Minibinder variants against a Myroides OmpA family protein

Target, an OmpA family protein from Myroides (possibly a single domain): MKNIYFLVLGLSLLGTQQFYAQSIRGTFYNKENNQVITEGRVSFYNDKGQKVIDMLVDQEGNFEINSKNIDKVQKIVGTAEGYNSAEVVVNNILDDLEVNFNLTKEIGYPRKSQEIGGQGTTLSAATAKSMLPFFIQYDFNSSYFNDDNRAAADQLLRYMQKNTTQAVVIRSYVETRNNAQYNTWMGERRAQRVIDYLVEQGVSPSRLIKDVVHLSQNAKNREGSTGTAKDFRRCDFFIQ

Starting binder: DDDDEDEEIFRFLQRVRRRLREGMLTRPQRLEYLDFIRYLLAEADSGRASYSDRTLRMMHRVARLLERAI

A model of the two together, with the target as the first chain:
Amino acid sequence: MKNIYFLVLGLSLLGTQQFYAQSIRGTFYNKENNQVITEGRVSFYNDKGQKVIDMLVDQEGNFEINSKNIDKVQKIVGTAEGYNSAEVVVNNILDDLEVNFNLTKEIGYPRKSQEIGGQGTTLSAATAKSMLPFFIQYDFNSSYFNDDNRAAADQLLRYMQKNTTQAVVIRSYVETRNNAQYNTWMGERRAQRVIDYLVEQGVSPSRLIKDVVHLSQNAKNREGSTGTAKDFRRCDFFIQ
Amino acid sequence: DDDDEDEEIFRFLQRVRRRLREGMLTRPQRLEYLDFIRYLLAEADSGRASYSDRTLRMMHRVARLLERAI
């Protein structure tokens, strides 16, 4: 009985600290130039889809909240005018959480999911509403990590370490015009390098779903699109 | 169509060789192209892909040029 009492007491002390110290904080960045976004809005939702917290970022693009309702948060949505929105699904906030919103400027393609053609789309290929707020951007004809995109992969790693039951879809994009076989190989290679990195860091392969999306030519030719080839040289991350 | 795919790869290899001769490729780009050609050769060796003799010869030629430039 003494050993059981000692273990119970130790757990009580740890639980008390977590209950008292929990917060969610982060910063909004423009992903292309790493400038802070000072017009950001963060919305927090419970498991019934009700908004429980809504706030603007400060003049440095920062937000922080510590509320008694924080443990009921299931979804965090970052928005800013002229940027694609980003969503983070959280299942169990046990410690302080840092969520940085590295937002991309609004372009036509991620919002036009009906224009995405691909045989690799799975049931877990999520909508833009389920997209994590960070992504990997690649240089032209490159799948290699640099310092910036390794940092994004590390953000994903930390998310998956904190959310140990969450599976993630790793989506890359393939332009089907010109050099289609090379472009397909490059898209597969980009997604696979992210998967390989996460597995090397201890993430179970069963939690990682590769989704190589082939872009239709119509998506690139749409009127008013500012979608350059750079906008699709990336991996996006979706939860479900 | 296998003939269309073979011709596409042959033209791609010609473009890589031209850009390499003109000094238009960065070192990371040369590594990516070399790895792609090695992938194609592995697919051909395993029987998962079939290419003409001229395309296979061009793969080996461009791979050697890329290796020397690395």

All structures and binding outcomes described here were computed, and none was measured.

1. Phe12→Ser was expected to give a much weaker binder than the starting design. On the binder's first helix, Phe12 had rested against target Asn179 and Tyr182. With serine, no reliable binding pose emerged, probably because so small a side chain could not cover that surface.

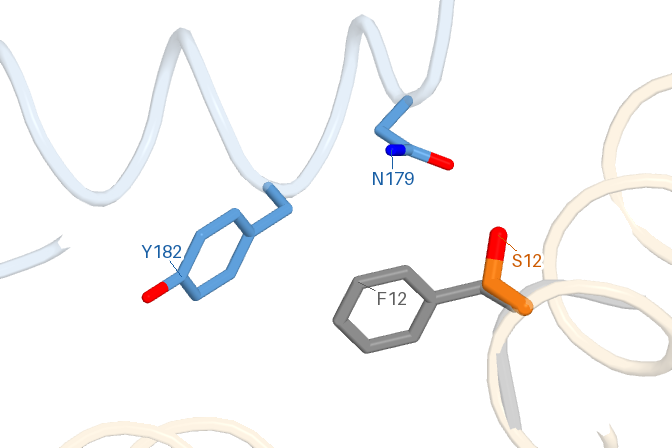
Phe12→Ser overlaid on the earlier pose, with the old side chain gray, the new one orange, and target Asn179 and Tyr182 blue. Here and below, any dashes link polar atoms that lie close in one sampled model; the discussion ignores those that don't recur across predictions.

2. Pro28→Asp, Tyr33→Phe and Glu43→Gln, all on the second helix, together scored above the starting design. Asp28 settled against target Tyr144, which proline had only grazed. Phe33 lacked tyrosine's hydrogen bond to target Asn141 but packed against that residue and still met Tyr182. Position 43 had no lasting contact either way. Binder Gln29 also gained a hydrogen bond to the backbone of target Phe140. No single edit could be credited, and this variant became the working design.

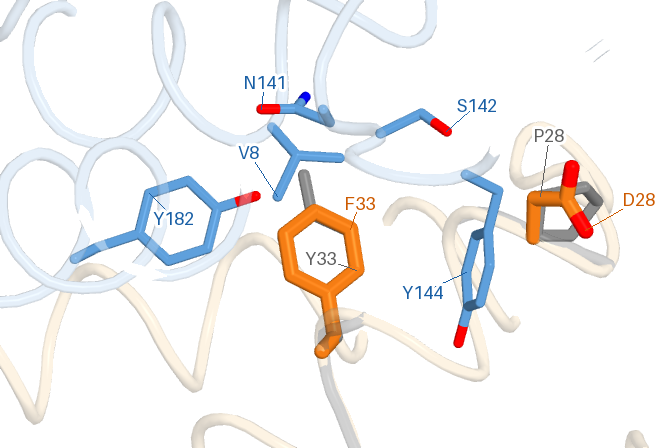
Tyr33→Phe and Pro28→Asp near target Asn141, Ser142, Tyr144 and Tyr182.

3. Phe12→Met scored below the working design. Methionine reached target Tyr182 but not Asn179, the pose shifted, and binder Phe33 came away from target Asn141. Taken with the serine result, this suggested that a broad, rigid ring suited the spot better than a small or flexible side chain.

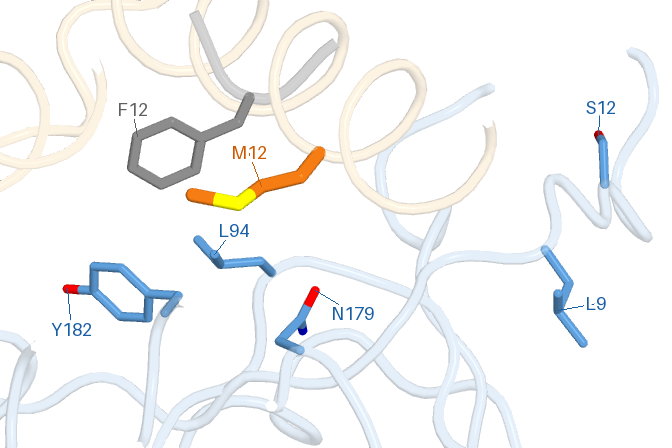
Phe12→Met with target residues including Asn179 and Tyr182.

4. Arg19→Trp, Leu31→Met and Glu32→Val were expected to hurt badly, and the variant could not be placed with confidence. Binder Arg19 and Leu31 had made little or no contact. Glu32, however, had hydrogen-bonded to the backbone and side chain of target Ser143, formed a salt bridge with Arg189, and lain against Ser142, Tyr144 and Met186. Valine can make none of those polar bonds, so it was the likeliest cause.

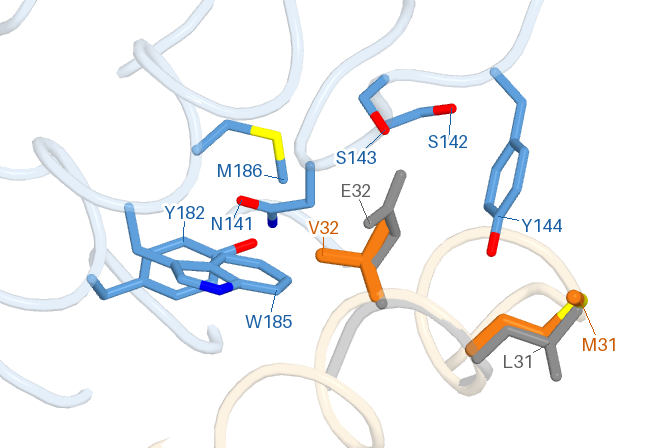
Glu32→Val and Leu31→Met overlaid on the earlier pose near target Ser142, Ser143, Tyr144 and Met186.

5. With Glu5→Leu, Asp35→Gln and Phe36→Ala, the variant scored far below the working design. No dependable pose was found. Binder Glu5 had only brushed target Gln181, but Asp35 had paired with target Arg189, and Phe36 had packed against target Gln181, Tyr182 and Trp185. Losing either the charge or the ring could have explained the drop.

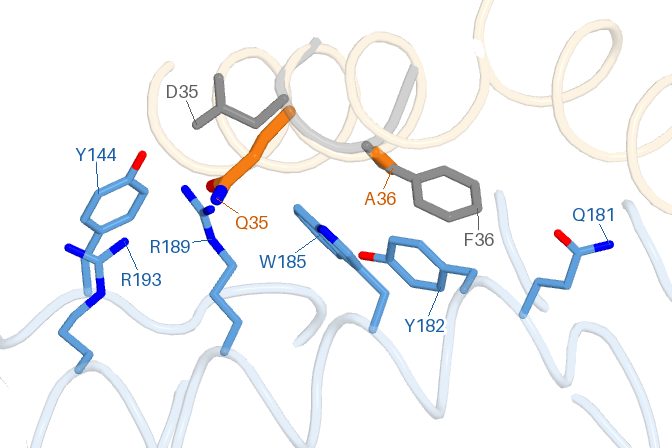
Asp35→Gln and Phe36→Ala overlaid on the earlier pose near target Gln181, Tyr182, Trp185 and Arg189.

6. Ile9→Gln was expected to make a stronger binder. On the first helix, isoleucine had leaned on target Gln181, whereas glutamine hydrogen-bonded to target Asn179. The pose shifted, and binder Tyr39 gained contact with target Gln181. An amide apparently suited this polar patch better than a hydrocarbon did. The edit was carried into the working design.

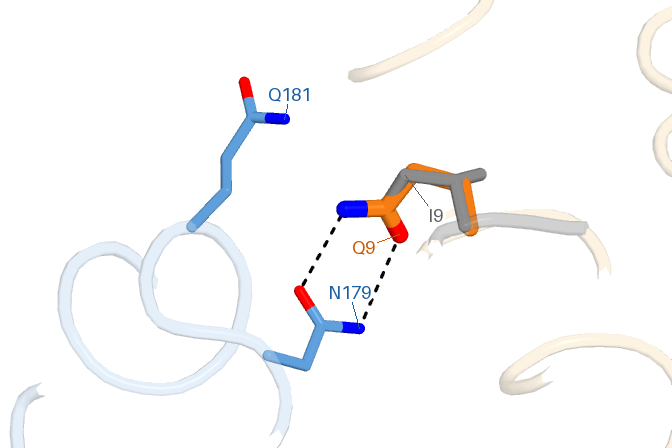
Ile9→Gln beside target Asn179 and Gln181.

7. Arg17→Asn, Glu32→Asp and Phe36→Tyr scored above the working design. Position 17 stayed out of steady contact. The shorter Asp32 no longer packed on target Ser142 but kept the bonds to Ser143 and Arg189. Tyr36 gave up target Gln181, stayed against Tyr182 and Trp185, and added a hydrogen bond to the Tyr182 backbone. That bond may have contributed, although its effect was not isolated. All three edits were kept.

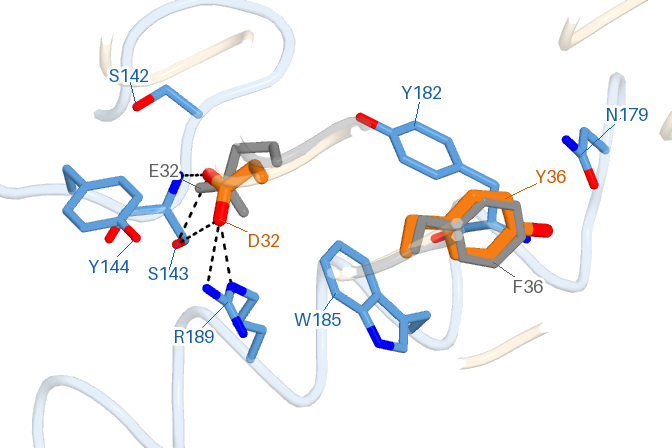
Glu32→Asp and Phe36→Tyr with target residues including Ser143, Tyr182, Trp185 and Arg189.

8. Gln29→Phe was expected to hurt. The ring packed against target Asn141 and Tyr182 but could not replace glutamine's hydrogen bond to the backbone of target Phe140. As the pose moved, binder Gln9 switched from target Asn179 to Gln181, Asp28 bonded to target Ser142, and Phe33 left target Asn141. The new contacts seemed not to repay the lost ones.

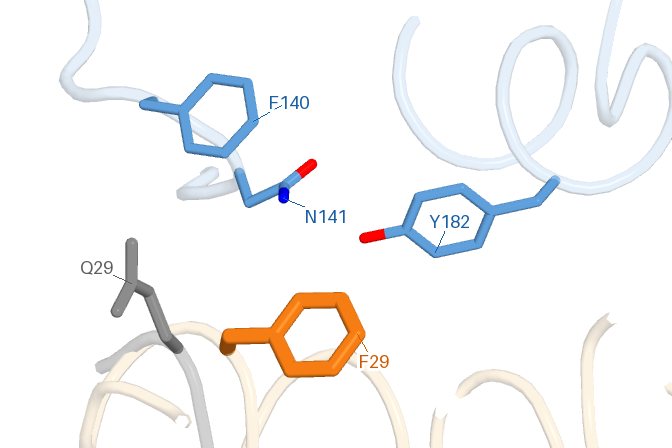
Gln29→Phe beside target Phe140, Asn141 and Tyr182.

9. A much weaker binder was expected from Phe12→Val, Phe33→Leu and Tyr36→Phe. Val12 left target Asn179 and Tyr182 for Leu94, Leu33 kept only target Tyr182, and Phe36 lacked the backbone hydrogen bond. In the shifted pose, binder Arg11 paired with target Asp95, while Glu5 and Gln9 lost their hydrogen bonds. Given the earlier results at position 12, removing that ring probably accounted for part of the loss.

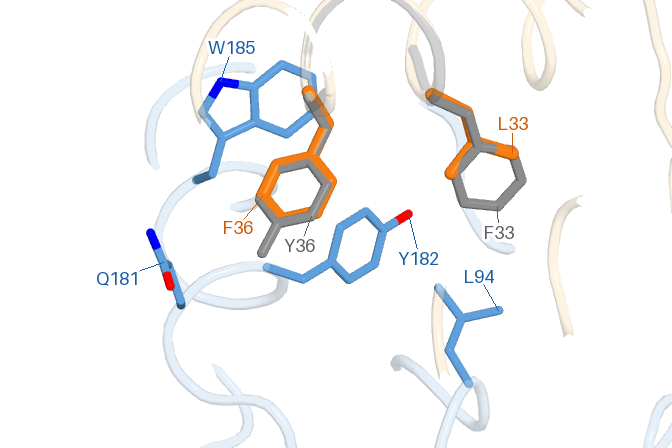
Tyr36→Phe and Phe33→Leu with target Leu94, Gln181, Tyr182 and Trp185.

10. Glu8→Ile, Leu31→Lys and Tyr51→Phe scored about level with the working design and were not kept. The pose shifted. Ile8 still touched target Asn179, without glutamate's bond to its backbone, and Lys31 lay against target Tyr144 as leucine had. In a binder loop, Phe51 lost tyrosine's hydrogen bond to target Gln181. Both bonds appeared dispensable, unless the edits had offset one another.

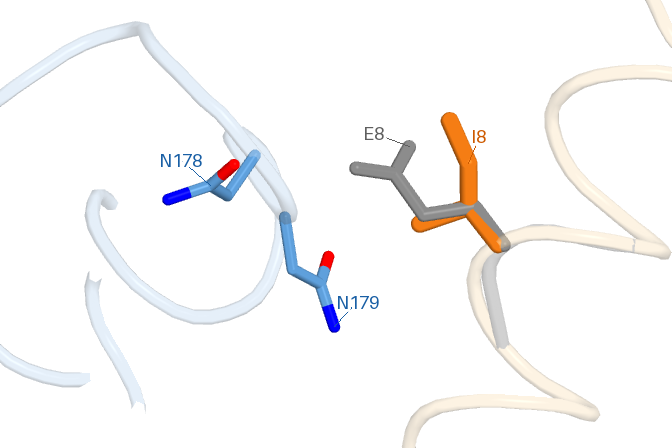
Glu8→Ile beside target Asn178 and Asn179.

11. Glu5→Ile, Asp32→Gly and Asp35→His were expected to weaken binding severely. The variant had no credible pose. The edits removed the side chains that had bonded to target Gln181 and Ser143, along with both salt bridges to target Arg189. Leaving that arginine without an acidic partner was a plausible cause, and glycine may also have loosened the helix.

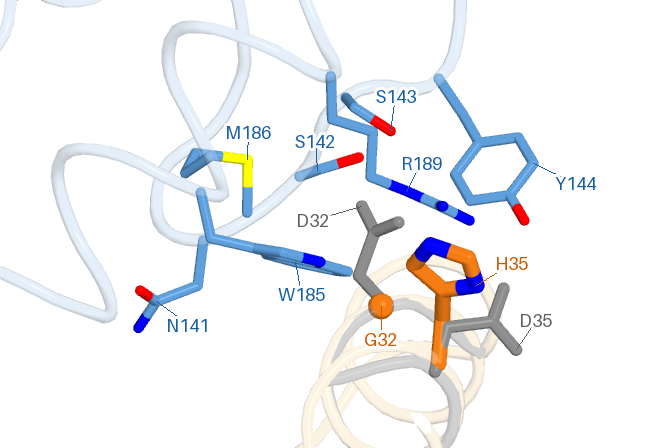
Asp32→Gly and Asp35→His overlaid on the earlier pose near target Ser143, Tyr144, Trp185 and Arg189.

12. Asp32→Glu, Asp35→Trp and Tyr36→Ile scored far below the working design. The binder adopted a different pose, with Glu32 bonding to target Ser143, Tyr144, Arg189 and Arg193. Trp35 packed against target Tyr182 and Trp185 but offered no salt bridge, and Ile36 touched the same rings without the backbone bond. Glutamate had served at position 32 earlier, which pointed toward the other two edits.

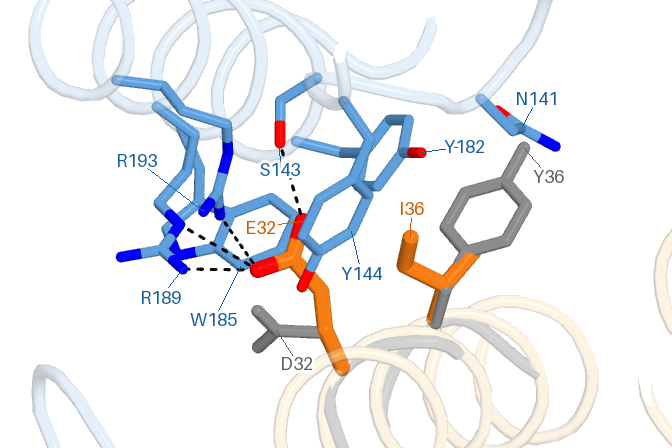
Asp32→Glu and Tyr36→Ile with target residues including Ser143, Tyr182, Trp185, Arg189 and Arg193.

13. Tyr39→Phe left the expected binding essentially unchanged. Either ring, on the second helix, packed against target Gln181 and Trp185, so the hydroxyl seemed to add little. The working design retained tyrosine.

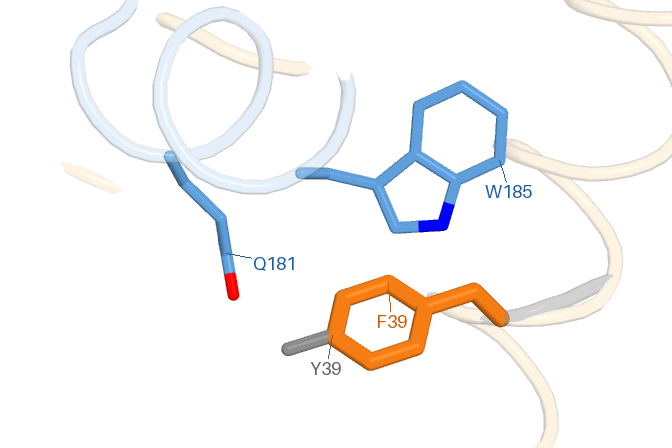
Tyr39→Phe beside target Gln181 and Trp185.

14. On its own, Asp32→Ile was expected to produce a far weaker binder. No pose could be assigned with confidence. Isoleucine is branched and nonpolar, unable to accept hydrogen bonds from target Ser143 or balance the charge of Arg189. This single edit supported the earlier suspicion that the site needed an acid.

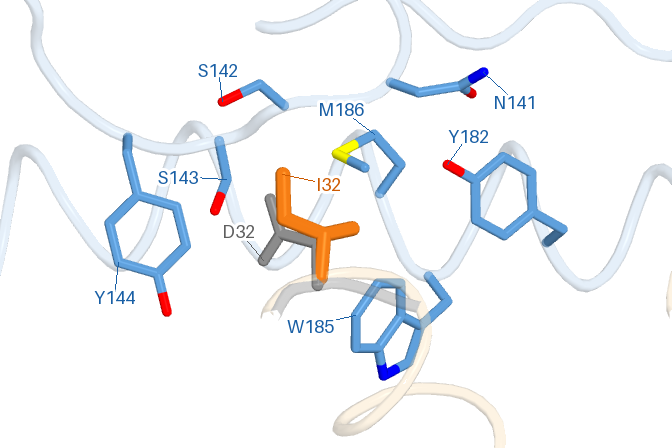
Asp32→Ile overlaid on the earlier pose near target Ser142, Ser143, Tyr144 and Met186.

15. Asp28→Asn, Asp32→Glu and Tyr39→Leu scored roughly the same as the working design, which stayed as it was. Asn28 remained against target Tyr144, and Glu32 preserved the bonds to target Ser143 and Arg189. Leu39 held target Trp185 but not Gln181, which traded a hydrogen bond from binder Glu5 for one from Gln43. Either acid therefore seemed adequate at position 32.

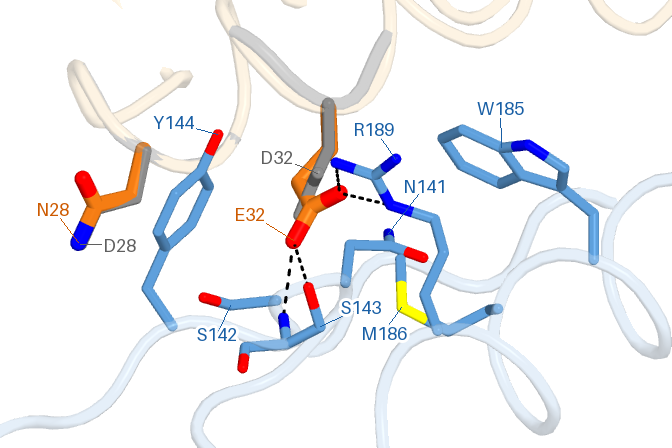
Asp32→Glu and Asp28→Asn with target residues including Ser142, Ser143, Tyr144 and Arg189.

16. Glu8→His, Asp32→Thr and Tyr36→Met were expected to hurt greatly. In a different pose, His8 made no steady contact, Thr32 touched only target Ser142, and Met36 only target Tyr182. Threonine's short, neutral side chain reproduced none of aspartate's bonds, suggesting that polarity alone was insufficient, though the other edits may have shared the blame.

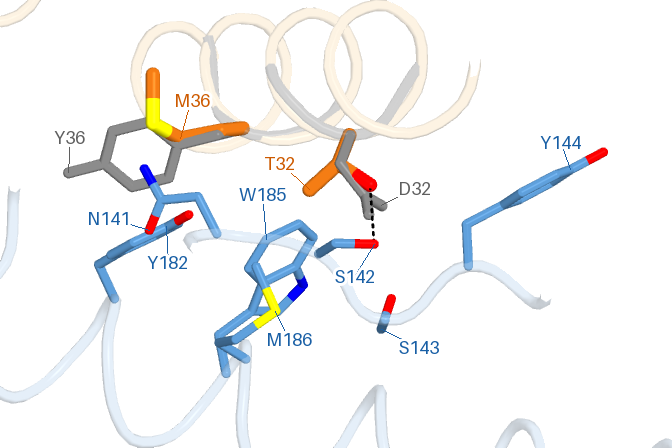
Asp32→Thr and Tyr36→Met with target residues including Ser142, Ser143, Tyr182 and Trp185.

17. Asp28→Asn, Asp35→Glu and Tyr36→Ile scored below the working design. Asn28 still met target Tyr144, and Glu35 kept the salt bridge to target Arg189 but left Trp185. Ile36 touched target Asn141, Tyr182, Trp185 and Met186 without tyrosine's backbone bond. As in variant 12, the binder took a different pose, hinting that isoleucine was a poor substitute for the ring.

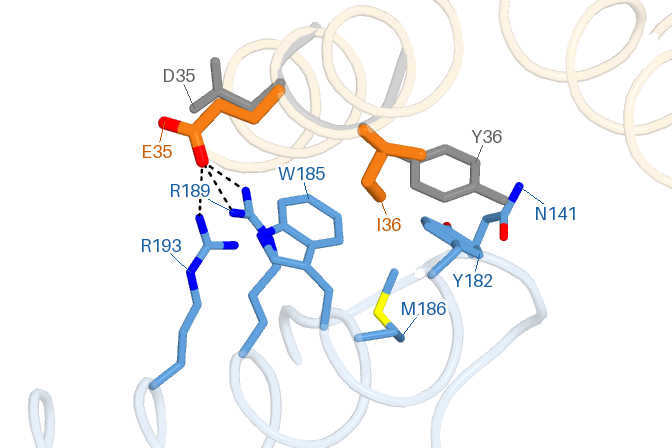
Tyr36→Ile and Asp35→Glu with target residues including Tyr182, Trp185, Met186 and Arg189.

Variant 7 was the best design overall. It carried Ile9→Gln, Arg17→Asn, Pro28→Asp, Glu32→Asp, Tyr33→Phe, Phe36→Tyr and Glu43→Gln, had a confidently predicted interface, and was expected to be a much stronger binder than the starting design.

Final binder: DDDDEDEEQFRFLQRVNRRLREGMLTRDQRLDFLDYIRYLLAQADSGRASYSDRTLRMMHRVARLLERAI

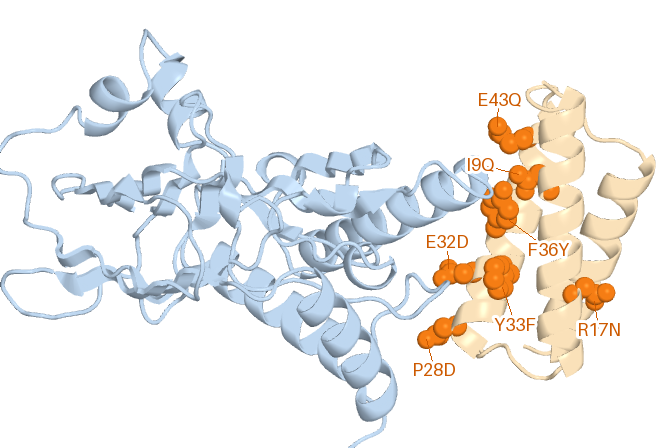
The whole final complex, with the target pale blue, the binder pale orange, and side chains that differ from the start as orange spheres.

The predictions favored an acid at binder position 32, either Asp or Glu, bonding to target Ser143 and Arg189. They also favored Phe12 against target Asn179 and Tyr182, Gln9 bonding to target Asn179, and Gln29 reaching the backbone of target Phe140. On evidence from combined edits only, they favored Asp35 as another partner for target Arg189, Phe33 against target Asn141 and Tyr182, and an aromatic residue at 36, possibly best as Tyr, against target Tyr182 and Trp185. Binder positions 8, 28, 31, 39 and 51 appeared more tolerant. The changes to avoid, by these predictions, were a neutral residue at 32, a smaller or flexible one at 12, a ring in place of Gln29, and probably the loss of the charge at 35 or the ring at 36.